The target was an F-box domain-containing protein from Lichtheimia ramosa.

Target sequence: MTWVALEELLETLESASAKGHHDQVLVDSTAACIQLTQLYVRFLDLRAKTLAIRGQFDRALDDTATMQQLAPTSALSYLREGYIHDMRGLRREAIRVYDQGLNQVSTEDPAYQLVVKAKSSSEEALNYRLDFMSRLPPDILSNIVPRFVGDAAISSAKVYPYLDVSRTWHRVIPTMTSLHFYFGSTTDFGSRT

Starting minibinder: NPERLLKILRFLIKAFRELLDAIDDDDDDEDSEEKRTRAIEAHESHLDKMRKQFQKFMRELRR

A model of the two together, with the target as the first chain:
């Protein structure tokens, strides 16, 4: 549905209301509001991602909570909340949220597999951290790890949002299909989509 | 109540128009940090205004 089509629909429904066509107004206004809810949830995802990149995690999680309230069967909120916990290193919290998503999202939804992959990634990260710590201090690993950790200076340029959202968003919204937002490149913090 | 739903729809369409206008500001005279800050602020304000209307819509669906 294009923006022009939404305004034309509004004009049509205003006329139908004036003519007393209340069943038409009820059905069509409900359908339009449902589609706008899906769009709104995508904007909340955008804000949650931006807030999380800036380190404002509580505000980002407030947005994901609103997304879950409005669209509980959509994978988007569970992926975003899980990614926020993953950014904070809270792997068990991320896994819990991904499991919630696997219980709510249809297995026929293509995004179901994204939740599966996100959970598996967090499980691998949790197990790697525990396995690495349990094997310290092998002399070989102690010699290797400081060299890779010491390259932190390379990571500084990639912190900010990397999505080109304004024009792309306006063109894809009218179809009311699945939307993909960019904020630019993924940062070294491991934000996942 | 069809008239209440239509009022919610009218508000949401206006709010999305204002949000899209705030994002589509193509003025390149500003620093990119200032532009990102204004975009975040515009998203925050418009999205907060819309939240109450979507909550009203959800209540109407239950009726």
């Amino acid at each position: 549905m294009t923006w022009v089509a939404l305004e034309e629909l509004l004009e049509t429904l205003e006329s139908a209301s004036a003519k007393g066509h209340h069943d038409q107004v009820l059905v069509d206004s409900t359908a339009a509001c449902i589609q706008l809810t899906q769009l709104y949830v995508r904007f909340l995802d955008l804000r949650a991602k931006t807030l999380a990149i800036r380190g404002q995690f509580d505000r980002a999680l407030d947005d994901t909570a609103t997304m879950q309230q409005l669209a509980p069967t959509s994978a988007l909120s569970y992926l975003r909340e899980g990614y926020i916990h993953d950014m904070r290193g809270l792997r068990r919290e991320a896994i819990r949220v991904y499991d919630q998503g696997l219980n709510q999202v249809s297995t026929e939804d293509p995004a179901y597999q994204l939740v599966v992959k996100a959970k598996s990634s967090s499980e691998e990260a949790l197990n790697y951290r525990l396995d690495f710590m349990s094997r310290l201090p092998p002399d070989i690993l102690s010699n290797i790890v400081p060299r890779f950790v010491g390259d932190a200076a390379i990571s500084s340029a990639k912190v900010y949002p990397y999505l080109d959202v304004s024009r792309t968003w306006h063109r894809v919204i009218p179809t009311m299909t699945s939307l993909h937002f960019y904020f630019g490149s993924t940062t070294d913090f491991g934000s996942r989509t | 109540n069809p008239e209440r739903l239509l009022k919610i729809l009218r508000f949401l369409i206006k709010a999305f128009r204002e949000l899209l206008d705030a994002i589509d500001d193509d003025d390149d005279d500003e620093d990119s940090e200032e532009k990102r800050t204004r975009a975040i602020e515009a998203h925050e304000s418009h999205l907060d205004k819309m939240r109450k209307q979507f909550q009203k819509f959800m209540r109407e669906l239950r009726r």

All structures here are computer models, and every binding outcome was predicted from them rather than measured.

## Step 1: Leu12

The binder received histidine in place of Leu12, which lay against the target's Leu36. Predicted affinity fell sharply, and the change was dropped. Histidine still reached Leu36, but its polar ring probably suited that oily neighbor poorly.

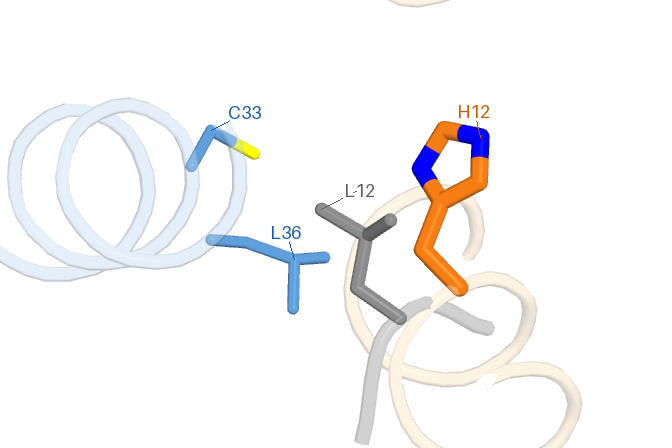
Histidine replacing Leu12 near target Cys33 and Leu36, with the old side chain gray, the new orange and target residues blue. Each close-up shows one of several predicted models, with close polar atoms joined by dashes; the description keeps to bonds found in a majority of the models.

## Step 2: Glu44

Isoleucine went in place of Glu44, the binder's salt-bridge partner for target Arg59. Predicted affinity fell steeply, so the parent stayed. No reliable binding arrangement emerged, perhaps because isoleucine cannot pair with a positive charge.

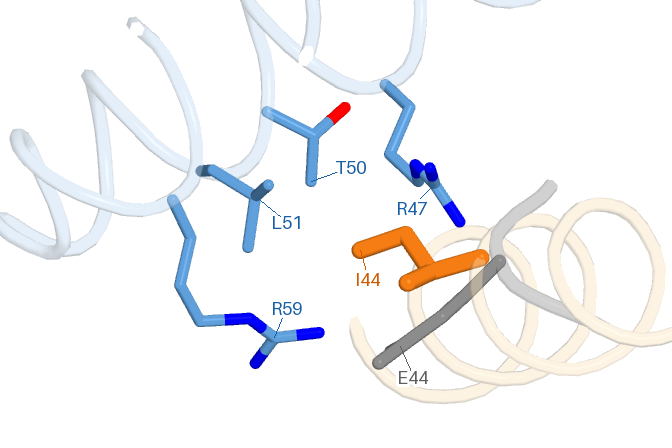
Isoleucine replacing Glu44 near target Arg47 and Arg59.

## Step 3: Arg10 and Arg17

Glutamate was put in place of both binder arginines. Arg10 had touched target Leu10 and paired with Glu14, while Arg17 had touched Trp3 and paired with Glu7. A large fall in predicted affinity ruled out the combination. The binder's placement became uncertain. Attraction to the target's glutamates had probably turned into repulsion, though neither change was tested alone.

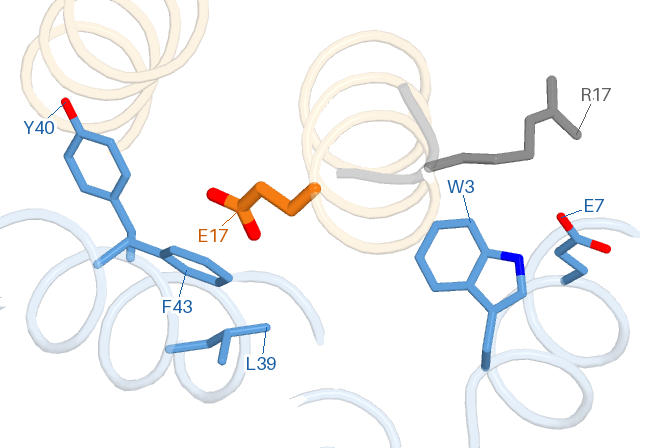
Glutamate replacing Arg17, overlaid on the parent's pose near target Trp3 and Glu7.

## Step 4: Phe16

This step tried glutamine in place of binder Phe16, whose ring nestled among the target's Leu36, Leu39, Tyr40 and Phe43. Predicted affinity fell far below the parent's, and phenylalanine stayed. The variant found no dependable fit, suggesting that a polar amide could not substitute in this hydrophobic cluster.

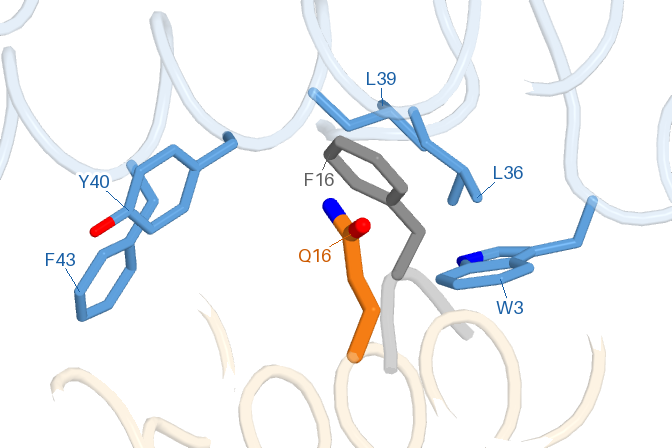
Glutamine replacing Phe16 among target Leu36, Leu39, Tyr40 and Phe43.

## Step 5: Ile8

Glutamate stood in place of binder Ile8, which only grazed target Cys33. The change was discarded after a steep fall in predicted affinity. The modeled complex was unreliable, a result that so slight a contact did not explain.

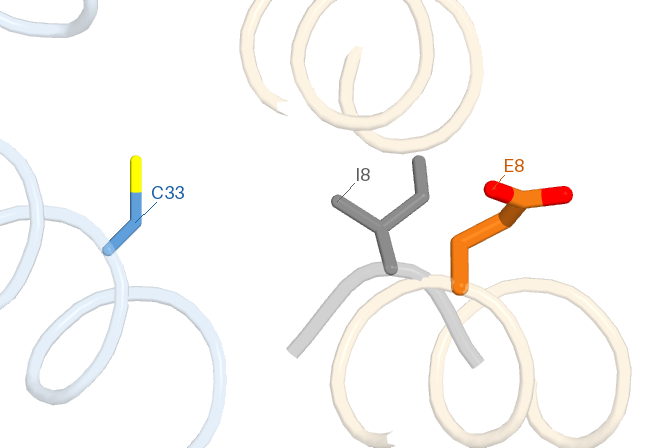
Glutamate replacing Ile8 near target Cys33.

## Step 6: Phe54

On the binder's third helix, histidine went in place of Phe54, which rested on target Leu36, Thr37, Tyr40 and Leu70. Predicted affinity fell heavily, leaving the parent unchanged. The variant could not be placed with confidence; a smaller, more polar ring probably filled this site poorly.

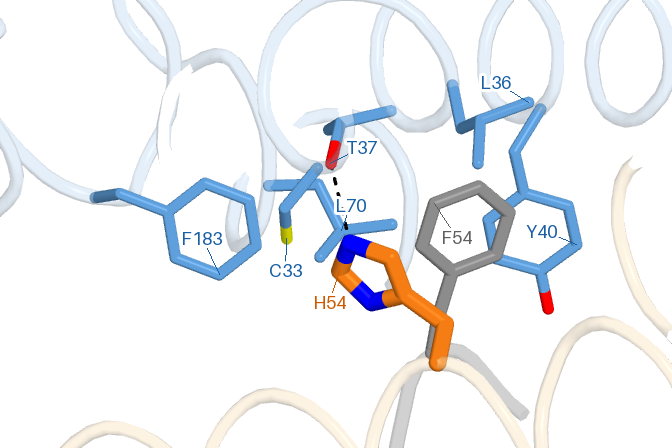
Histidine replacing Phe54 near target Leu36, Thr37, Tyr40 and Leu70.

## Step 7: Leu6

The change was tyrosine in place of binder Leu6, a neighbor of target Leu13, Glu14 and Val25. Predicted affinity fell markedly, and leucine was retained. Tyrosine kept Leu13 and Glu14 but lost Val25, while the binder's Pro2 left target His22. The bulky ring may have displaced the start of the first helix.

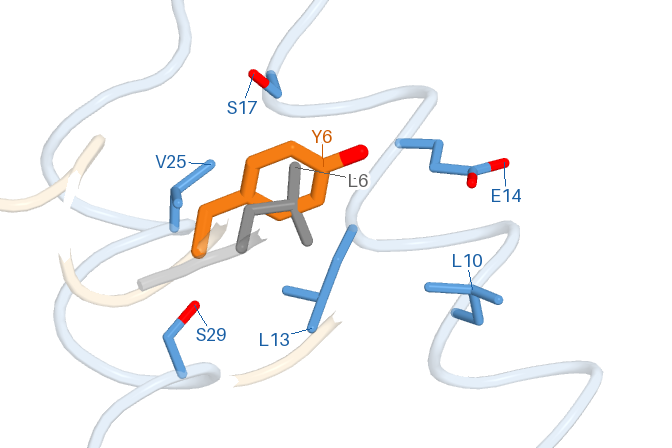
Tyrosine replacing Leu6 near target Leu13, Glu14 and Val25.

## Step 8: Phe54

Methionine was tried in place of Phe54, again at the target's Leu36, Thr37, Tyr40 and Leu70. The parent stood, as predicted affinity fell sharply. Methionine held Thr37 and Tyr40 but missed both leucines. Taken with histidine, this suggested that the site needed a broad ring as well as hydrophobicity.

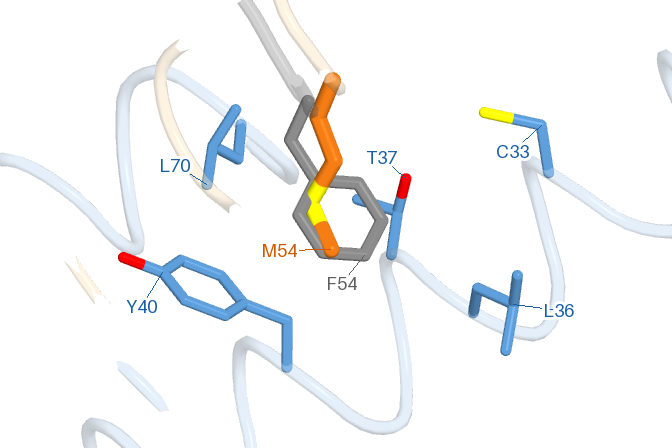
Methionine replacing Phe54 near target Leu36, Thr37, Tyr40 and Leu70.

## Step 9: Leu5 and Leu12

The binder took aspartate in place of Leu5, which brushed target Leu26, Ser29, Thr30 and Cys33, and tyrosine in place of Leu12, beside target Leu36. Predicted affinity fell greatly, and neither was kept. Aspartate made no lasting contact, tyrosine only skimmed Leu36, and the binder's Pro2 lost its grip. Either the added charge or the larger ring could have been responsible.

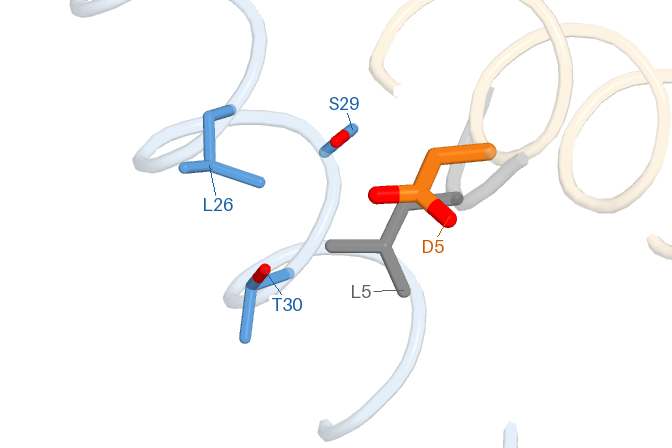
Aspartate replacing Leu5 near target Leu26, Ser29 and Thr30.

## Step 10: Phe16

Lysine went in place of Phe16, the binder's ring amid target Leu36, Leu39, Tyr40 and Phe43. Predicted affinity fell a long way, and the change was set aside. As with glutamine, no trustworthy complex formed, probably because burying a polar tip among these residues is costly.

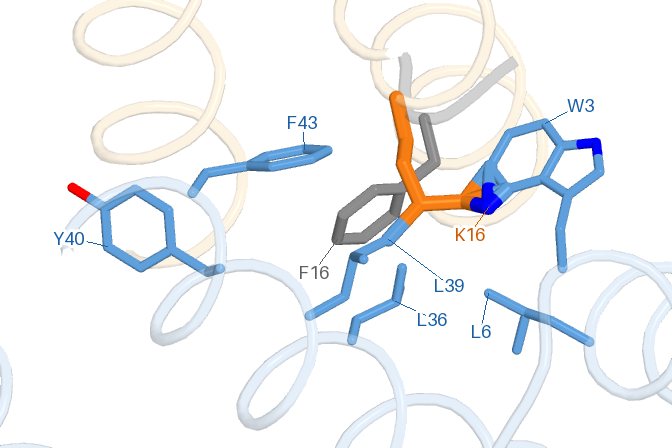
Lysine replacing Phe16 among target Leu36, Leu39, Tyr40 and Phe43.

## Step 11: Met50 and Phe54

Isoleucine in place of binder Met50, which touched target Tyr40, accompanied methionine in place of Phe54, which touched target Leu36, Thr37, Tyr40 and Leu70. The pair was rejected on a large fall in predicted affinity. Isoleucine preserved the Tyr40 contact, but methionine reached only Leu36 and Thr37. Losing the ring, already costly alone, could account for the result.

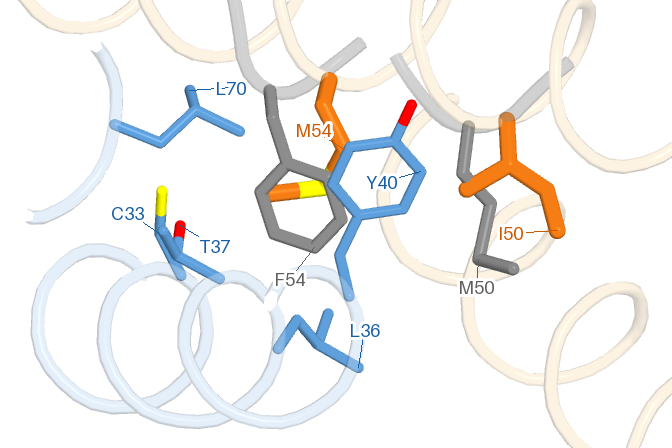
Isoleucine replacing Met50 and methionine replacing Phe54 near target Leu36, Thr37 and Tyr40.

## Step 12: Leu5

Isoleucine went in place of binder Leu5, which lightly touched target Leu26, Ser29, Thr30 and Cys33. Predicted affinity rose, and this variant became the parent. Isoleucine settled against Ser29, although the binder's Arg17 left target Trp3. Branching nearer the backbone may have given a snugger fit while keeping the position nonpolar.

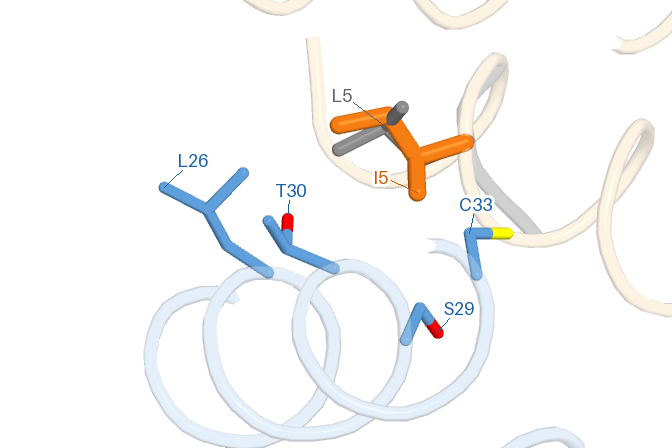
Isoleucine replacing Leu5 near target Leu26, Ser29, Thr30 and Cys33.

## Step 13: Arg36 and Leu47

The binder received tyrosine in place of Arg36, which had no regular target partner, and methionine in place of Leu47, which touched target Tyr40, Phe43, Leu44 and Arg47. With a rise in predicted affinity, both passed into the new parent.

Tyrosine lay against target Phe43 and Leu46. Methionine kept Phe43 and Tyr40, including a backbone hydrogen bond to the latter, but gave up Leu44 and Arg47. The binder's Glu33 also gained a salt bridge to target Lys49. Added hydrophobic cover from the second helix was a plausible cause, but the changes were never separated.

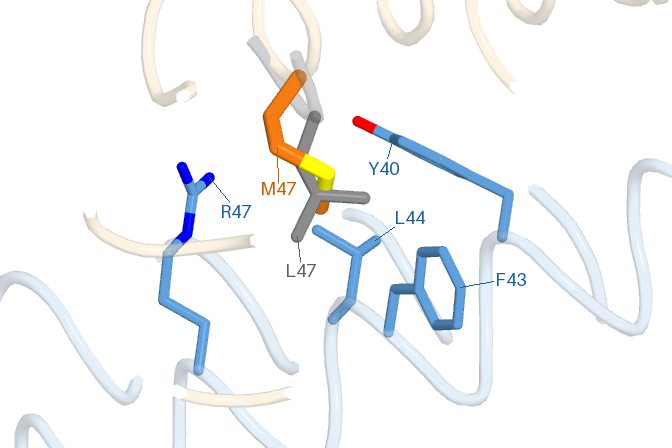
Methionine replacing Leu47 near target Tyr40, Phe43, Leu44 and Arg47.

## Step 14: Leu20 and Phe57

Phenylalanine went in place of binder Leu20, beside target Trp3 and Phe43, and tyrosine in place of binder Phe57, beside target Thr30, Cys33 and Ile34. Predicted affinity held about level, and neither was adopted. Phe20 additionally reached target Leu39, whereas Tyr57 retained only Cys33, so a gain and a loss may have canceled.

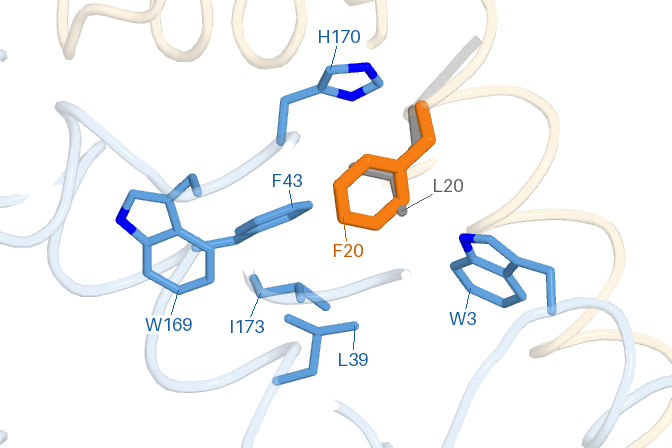
Phenylalanine replacing Leu20 near target Trp3, Leu39 and Phe43, with the parent overlaid on the new pose.

## Step 15: Phe16

Asparagine was put in place of binder Phe16, which by now touched target Trp3 as well as Leu36, Leu39, Tyr40 and Phe43. Predicted affinity fell steeply, and the parent remained. No convincing arrangement appeared; like glutamine and lysine, asparagine presumably could not supply the ring's broad nonpolar surface.

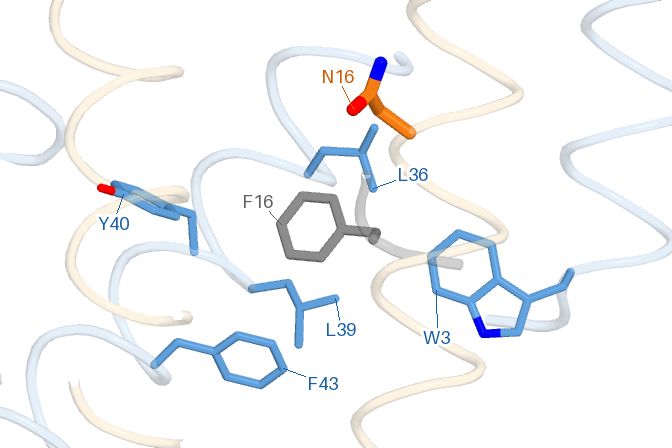
Asparagine replacing Phe16, overlaid on the parent's pose near target Trp3, Leu36, Leu39, Tyr40 and Phe43.

## Step 16: Ile40

Leucine stood in place of binder Ile40, which met target Phe43, Leu46 and Arg47. Predicted affinity scarcely moved, so isoleucine stayed. Leucine lost Arg47 but kept Phe43 and Leu46, which apparently accepted either shape.

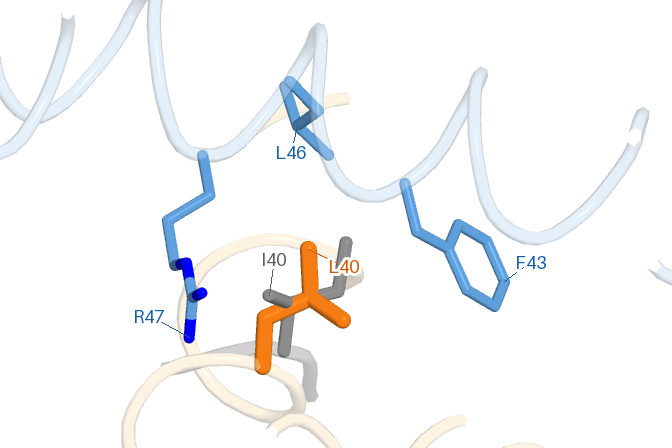
Leucine replacing Ile40 near target Phe43, Leu46 and Arg47.

## What the predictions favored

The best design came from step 13 and carried Ile5, Tyr36 and Met47. Its predicted affinity stood far above that of the starting design.

Final minibinder: NPERILKILRFLIKAFRELLDAIDDDDDDEDSEEKYTRAIEAHESHMDKMRKQFQKFMRELRR

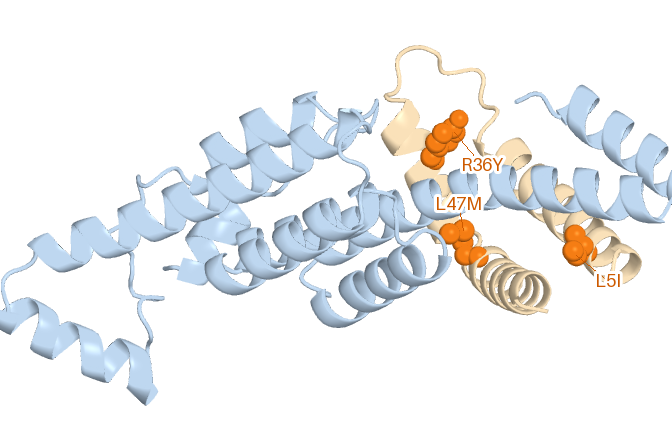
The final complex, with the target pale blue, the binder pale orange and the changed side chains as orange spheres.

The predictions favored a hydrophobic center built on the binder's Phe16 and Phe54, both resting on target Leu36 and Tyr40. Along the first helix they preferred isoleucine at 5 and 8 and leucine at 6 and 12. Around target Phe43, they favored the binder's Tyr36 and Met47 together and accepted isoleucine or leucine at 40. They also favored complementary charges: binder Arg10 and Arg17, tested only as a pair, facing target Glu14 and Glu7, and binder Glu44 facing target Arg59.

The changes to avoid, by these predictions, were polar or charged side chains at the hydrophobic positions, a bulky ring at 6, a flexible chain replacing the ring at 54, and loss or reversal of those paired charges.